# Substitutions in a nanobody against a response regulator receiver domain

The target is a response regulator receiver domain-containing protein from the Rhizobium/Agrobacterium group.

Target sequence: MKRPTILLLEDQPLVSWDVEEMLRDAGLGEAVMMASCRDAEAWLVDRSPDAAVLDIFLRDGECVEIAETLVRRNIPFVVHSAHSEPSDAHAVFLHGQWISKPADPTELLHAIRLCLLQAHCA

Starting nanobody, numbered sequentially along the chain: QVQLVESGGGLVQAGGSLRLSCAASGAKYPFLSMTWFRQAPGKEREFVAAVNLNFGITTYLPSVKGRFTISRDNAKNTVYLQMSSLKPEDTAVYYCGGLRFDEDDSDKLYTYWGQGTQVTVSS

Every structure and binding outcome described here comes from computation rather than measurement.

## 1. Asn54 to Leu

Of the starting design and its Asn54 to Leu variant, neither is predicted to be the better binder. The starting design has no reliable placement on the target, and in the variant this CDR2 leucine only grazes target Asn74. The starting design remains the best design so far.

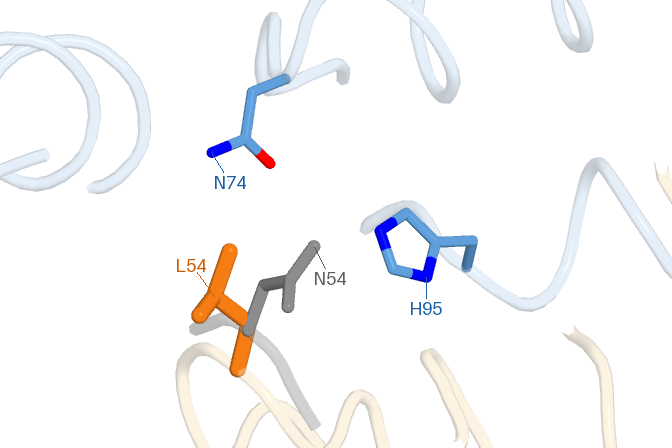
Asn54 to Leu, with the old side chain in gray, the new one in orange and target Asn74 and His95 in blue. In every panel, a dashed line is a polar contact in that particular model; a bond that most other predictions lack is treated as absent in the text.

## 2. Leu109 to Glu

According to the model, Leu109 to Glu likely diminishes binding. The substitution puts a negative charge at a hydrophobic CDR3 position, but neither design docks convincingly, so contacts cannot explain the decline. Leu109 stays.

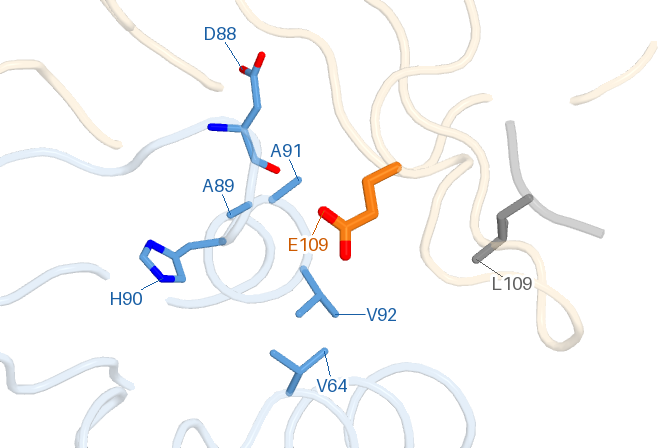
Leu109 to Glu, with the old binder superimposed on the new pose and target Val64 and Asp88 through Val92 drawn.

## 3. Thr59 to Phe

Thr59 to Phe in the binder is expected to lower affinity for the target. A small polar side chain in CDR2 becomes a bulky aromatic one, with the pose too uncertain in both cases to show why this hurts. The substitution is dropped.

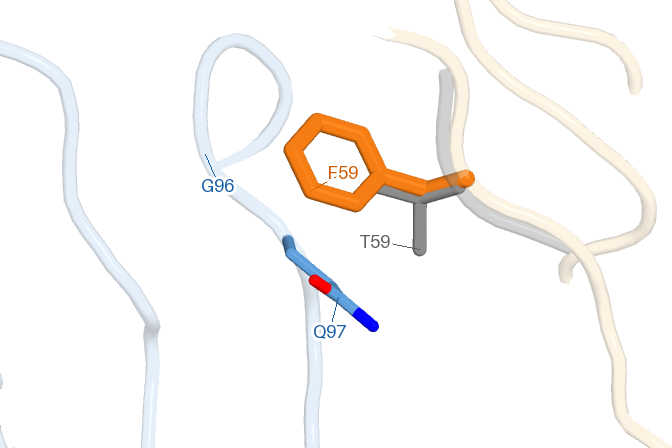
Thr59 to Phe with target Gly96 and Gln97, the old binder overlaid on the new pose.

## 4. Leu109 to Gln

Between the best design so far and the Leu109 to Gln variant, the former is the better predicted binder and is retained. Neutral glutamine falls short as glutamate does, which suggests that the loss of hydrophobic character matters, although no dependable pose confirms this.

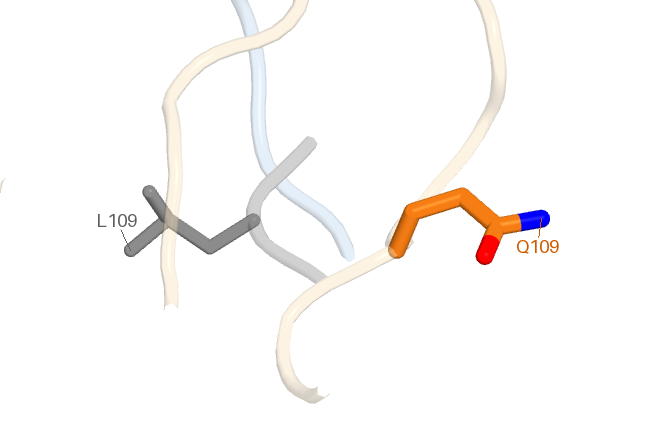
Leu109 to Gln, with the old binder overlaid on the new pose and no target residue near enough to draw.

## 5. Lys108 to Pro

The model indicates that Lys108 to Pro likely weakens binding. Proline removes a positive charge and restricts the CDR3 backbone, but without a settled pose the cause remains open. Lys108 stays.

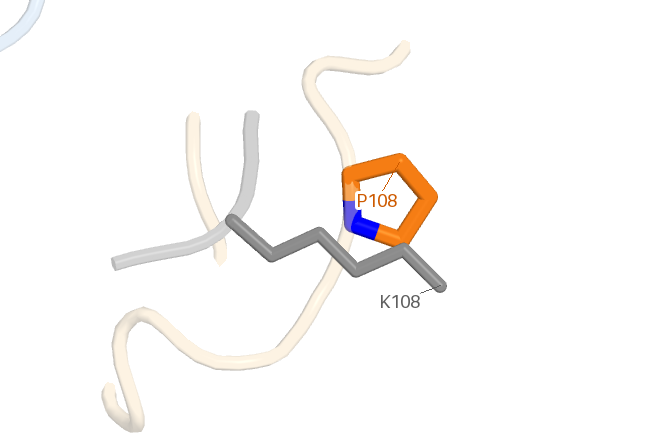
Lys108 to Pro, with no target residue close enough to show.

## 6. Thr59 to Asn and Arg100 to Gly

Together, Thr59 to Asn and Arg100 to Gly are expected to raise affinity greatly. The binder now adopts a defined pose, in which Asn59 hydrogen-bonds to the backbone of target Leu94, Gly96 and Trp98 and rests against Trp98. An amide can both donate and accept hydrogen bonds, which suits exposed backbone.

Gly100 in CDR3 has no persistent target contact, though removing a long, charged side chain could help indirectly. The contributions cannot be separated, and both substitutions are carried forward.

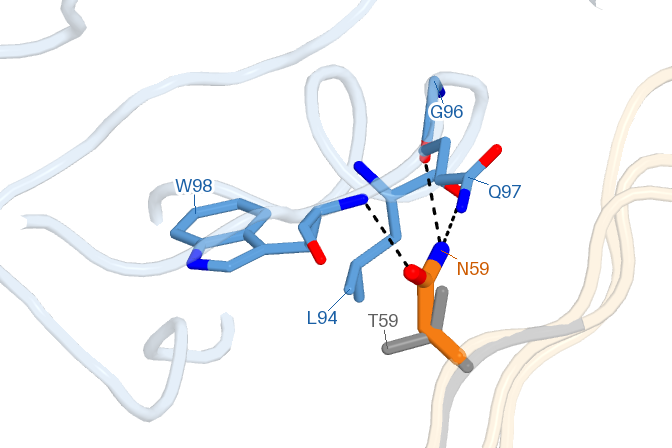
Thr59 to Asn with target Leu94, Gly96, Gln97 and Trp98.

## 7. Thr35 to Leu

Of the best design so far and the Thr35 to Leu variant, the variant is predicted to bind far better. Threonine at this CDR1 position touches target Leu94, whereas leucine reaches both Leu94 and Ala91. The longer, nonpolar side chain probably fills this hydrophobic patch more completely.

Elsewhere, binder Arg45 and Thr111 gain packing against target Asp88 and Ala91 respectively, and the backbone of binder Asp107 gains a hydrogen bond to target Arg72. Leu35 is carried forward.

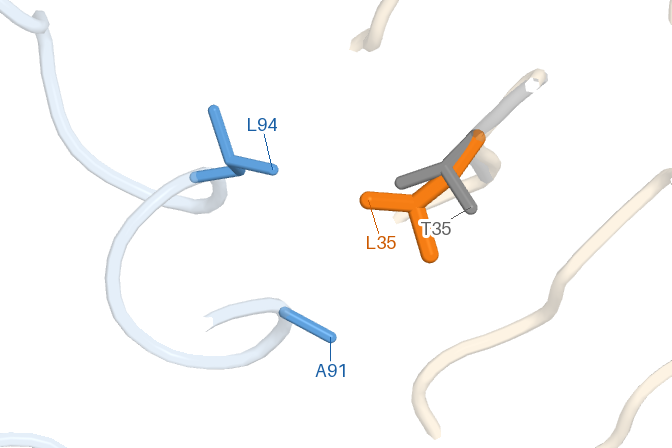
Thr35 to Leu with target Ala91 and Leu94.

## 8. Leu32 to Ile, Leu35 to Asn and Asn59 to Thr

In the model, combining Leu32 to Ile, Leu35 to Asn and Asn59 to Thr likely diminishes binding severely. Beforehand, the backbone of binder Leu32 bonds to target His95, Leu35 covers the hydrophobic patch and Asn59 holds the target backbone. Afterwards, no reliable pose remains. A polar amide at 35 and a shorter side chain at 59 are plausible causes, but no substitution is isolated. None is kept.

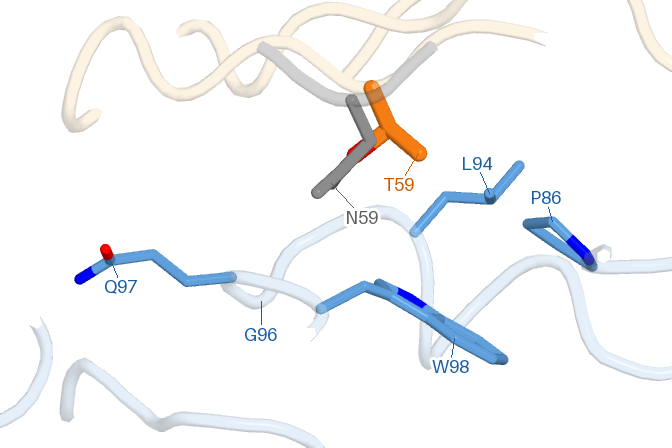
Asn59 to Thr with target Pro86, Leu94, Gly96, Gln97 and Trp98.

## 9. Leu32 to Ser and Ser33 to Gly

Leu32 to Ser with Ser33 to Gly is expected to lower affinity sharply. Both original CDR1 residues hydrogen-bond to target His95, Leu32 through its backbone, and the variant cannot be placed with confidence. Losing the Ser33 hydroxyl may contribute, as may a looser loop with smaller side chains. The pair is discarded.

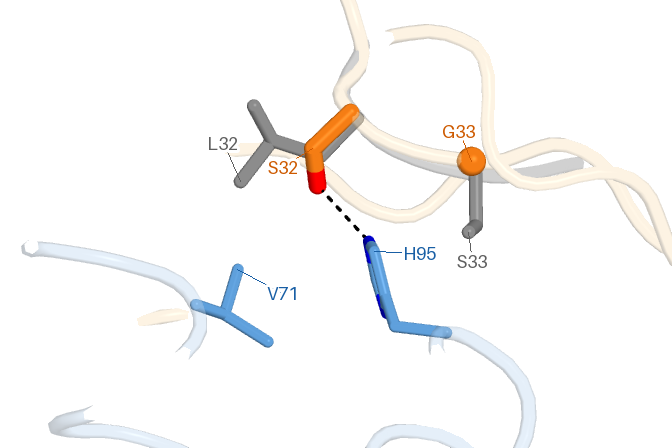
Leu32 to Ser and Ser33 to Gly with target Val71 and His95.

## 10. Leu99 to Ile and Leu109 to Gln

Against a variant carrying Leu99 to Ile and Leu109 to Gln, the best design so far is by far the better predicted binder. In its CDR3, Leu99 lies against target Val92 and His95, and Leu109 against target Glu68, Val71 and Arg72. Neither replacement holds a stable contact.

Binder Leu35, Arg45 and Asp107 also lose their respective contacts with target Ala91, Asp88 and Arg72, suggesting that one or both CDR3 leucines support the wider interface. Both leucines stay.

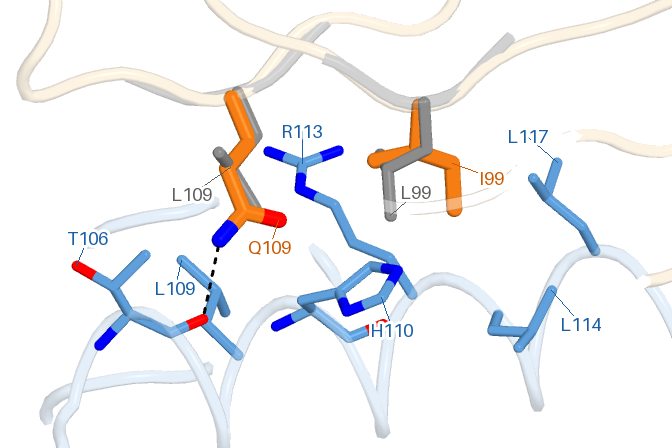
Binder Leu109 to Gln and Leu99 to Ile, the old binder overlaid on the new pose, with target residues including Thr106, His110, Arg113 and Leu117.

## 11. Leu32 to Ile

From what the model says, Leu32 to Ile alone likely reduces binding. Isoleucine keeps the backbone hydrogen bond to target His95 and adds packing against target Val71, while binder Asn54 gains contact with His95. However, binder Arg45 and Leu109 lose their packing against target Asp88 and Arg72. Branching nearer the backbone may shift the binder enough to outweigh the local gain. Leu32 stays.

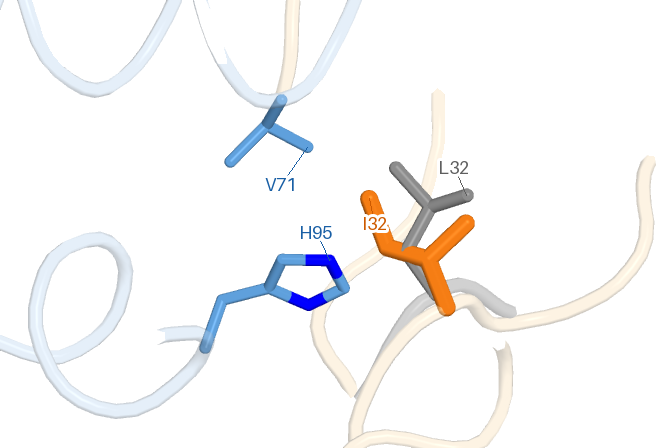
Leu32 to Ile with target Val71 and His95.

## 12. Thr58 to Leu

Thr58 to Leu is expected to leave affinity about the same. This CDR2 threonine has no lasting contact, and leucine merely brushes target Gln97, so the added hydrophobic surface probably finds little to cover. The substitution is not adopted.

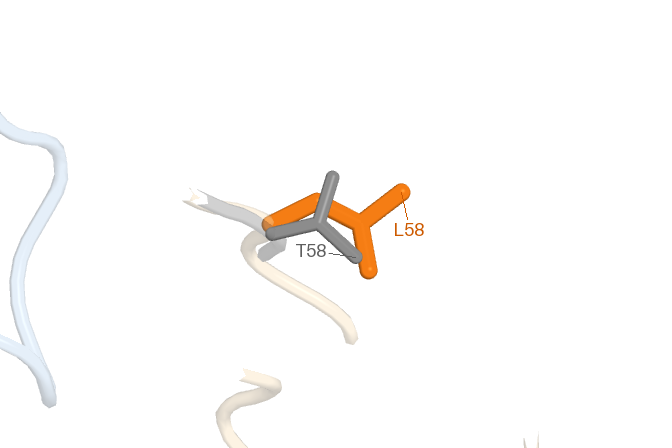
Thr58 to Leu, with no target residue within drawing distance.

## 13. Ser33 to Ala and Leu35 to Thr

Of the best design so far and the variant with Ser33 to Ala and Leu35 to Thr, the former is predicted to bind much better and is retained. Alanine lacks the hydroxyl that bonds to target His95, and threonine undoes the beneficial change beside target Ala91 and Leu94. The pose becomes uncertain. Because design 6 has a defined pose with Thr35, the serine probably matters in its own right.

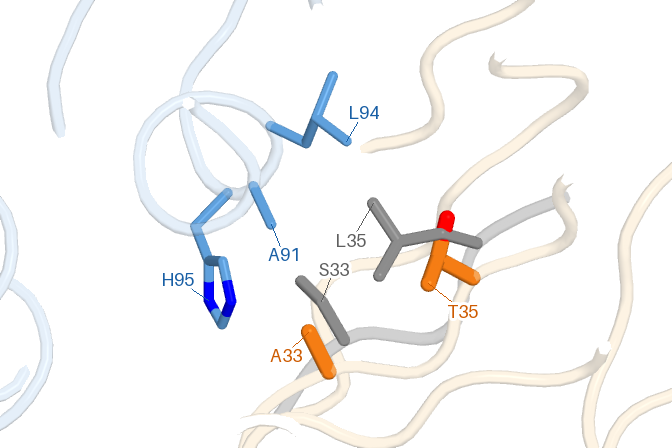
Leu35 to Thr and Ser33 to Ala with target Ala91, Leu94 and His95.

## 14. Asp107 to Gly

By the model's account, Asp107 to Gly likely has little or no effect on binding. This CDR3 aspartate bonds to target Arg72 through its backbone, while glycine makes only glancing contact there. Neither the acidic side chain nor that bond appears essential. The best design so far is unchanged.

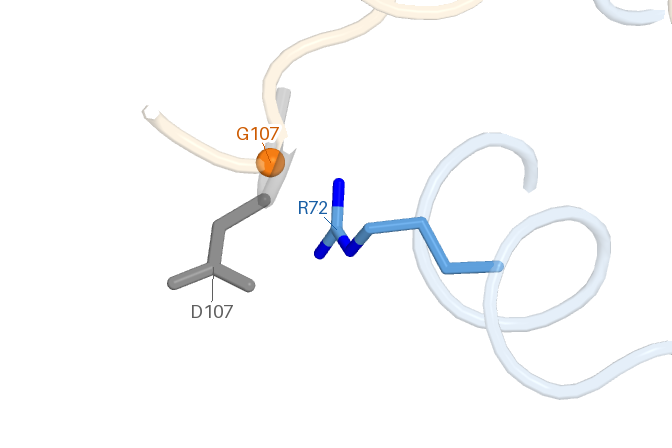
Asp107 to Gly with target Arg72.

## 15. Phe31 to Ile, Asn54 to Ile and Ile57 to His

The combination of Phe31 to Ile, Asn54 to Ile and Ile57 to His is expected to raise affinity. In CDR2, Ile57 sits against target Gln97 and Gln118, whereas His57 hydrogen-bonds to the backbone of target His95, Gly96 and Gln97 and packs against the latter two. Its polar ring thus engages the same stretch as binder Asn59.

Position 31 in CDR1 has no steady contact in either form, and Ile54 trades a hydrogen bond to target Asn74 for marginal contact with Asn74 and His95. Binder Arg45 and Asn52 lose packing against target Asp88 and His95. His57 offers a plausible explanation for the gain, but its effect is not isolated. All three substitutions are carried forward.

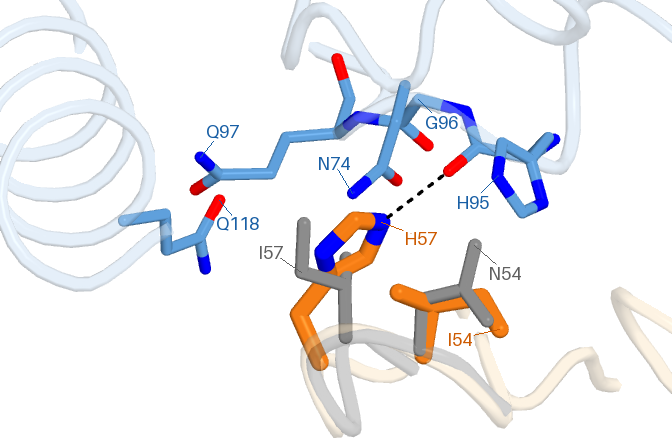
Ile57 to His and Asn54 to Ile with target Asn74, His95, Gly96, Gln97 and Gln118.

## 16. Leu35 to Thr, Ile54 to Asn and Asn59 to Thr

Compared with a variant bearing Leu35 to Thr, Ile54 to Asn and Asn59 to Thr, the best design so far is the much stronger predicted binder. Thr35 loses target Ala91 and scarcely reaches Leu94. Thr59 still touches target Trp98 but makes none of asparagine's bonds to the backbone. Asn54 recovers its hydrogen bond to target Asn74, apparently too little to compensate. The reversions are discarded.

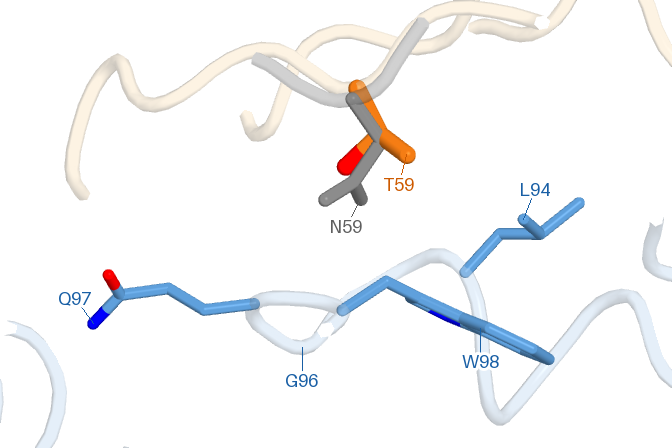
Asn59 to Thr with target Leu94, Gly96, Gln97 and Trp98.

## 17. His57 to Glu, Asp107 to Tyr and Thr111 to Phe

The model suggests that His57 to Glu, Asp107 to Tyr and Thr111 to Phe together likely diminish binding. Glu57 still touches target Gln97 but exchanges histidine's bonds to the backbone for a hydrogen bond to target Gln118. Tyr107 only skims target Arg72, Phe111 contacts target Ala91 as threonine does, and binder Phe37 loses target Leu94. Lost backbone bonding or added aromatic bulk in CDR3 could be responsible. None of the three is kept.

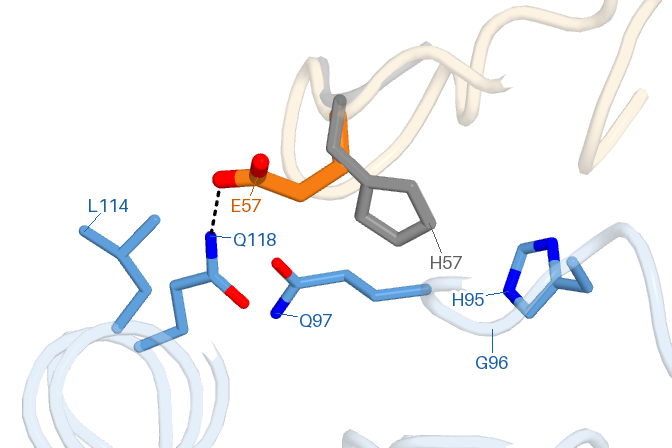
His57 to Glu with target His95, Gly96, Gln97, Leu114 and Gln118.

## 18. Ser33 to Asn

Ser33 to Asn is expected to lower affinity greatly. Serine hydrogen-bonds to target His95, while asparagine presses against that residue and bonds to the backbone of target Leu94 instead. Considered alongside the glycine and alanine designs, which carry other changes, this suggests that the site needs both small size and a hydroxyl. Ser33 stays.

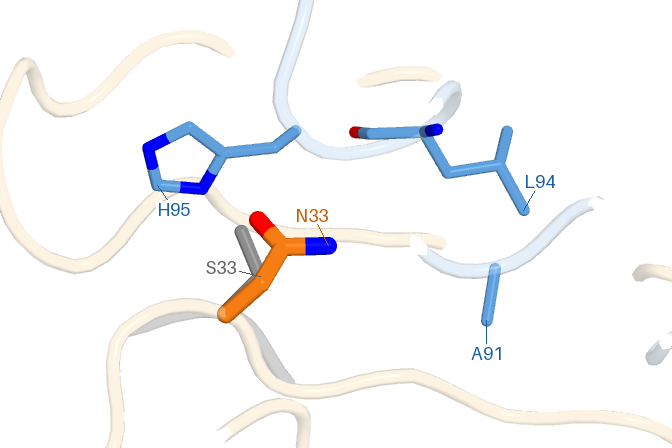
Ser33 to Asn with target Ala91, Leu94 and His95.

## What the target asks of a binder

Design 15 is the best overall, with a confidently modelled interface and far better predicted binding than the start. It carries Phe31 to Ile, Thr35 to Leu, Asn54 to Ile, Ile57 to His, Thr59 to Asn and Arg100 to Gly.

Final sequence: QVQLVESGGGLVQAGGSLRLSCAASGAKYPILSMLWFRQAPGKEREFVAAVNLIFGHTNYLPSVKGRFTISRDNAKNTVYLQMSSLKPEDTAVYYCGGLGFDEDDSDKLYTYWGQGTQVTVSS

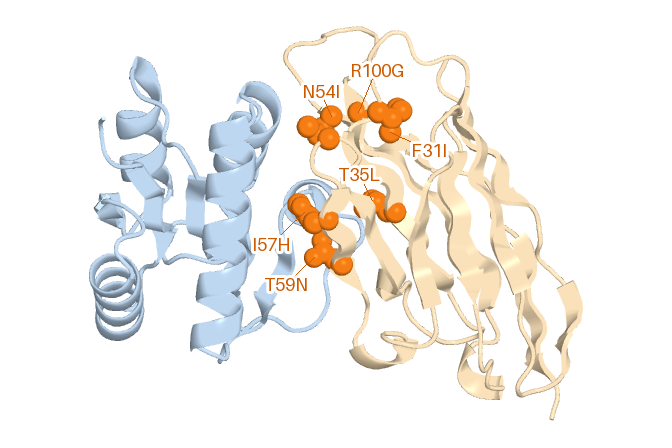
The final complex, with the target in pale blue, the binder in pale orange and side chains that differ from the start as orange spheres.

The predictions favor a binder that combines hydrophobic packing with hydrogen bonding along target Ala91 to Trp98. Leucine at binder position 35, covering target Ala91 and Leu94, is the clearest single gain. Binder Leu99 and Leu109 extend the packing to target Val92 and Val71, and framework Phe37 and Phe47 also meet target Leu94. Nearby, binder Arg45 forms a salt bridge with target Asp88, although these framework positions are untested.

For hydrogen bonding, the predictions favor a small hydroxyl at binder position 33, facing target His95, and polar side chains that reach the target backbone between Leu94 and Trp98. Asn59 and His57 fill that role, though each enters alongside other substitutions. Binder positions 54, 58 and 107 tolerate the single substitutions tried.

The predictions argue against polar residues at binder positions 35 and 109, isoleucine at 32, proline at 108, threonine or phenylalanine at 59, and removing or enlarging the serine side chain at 33.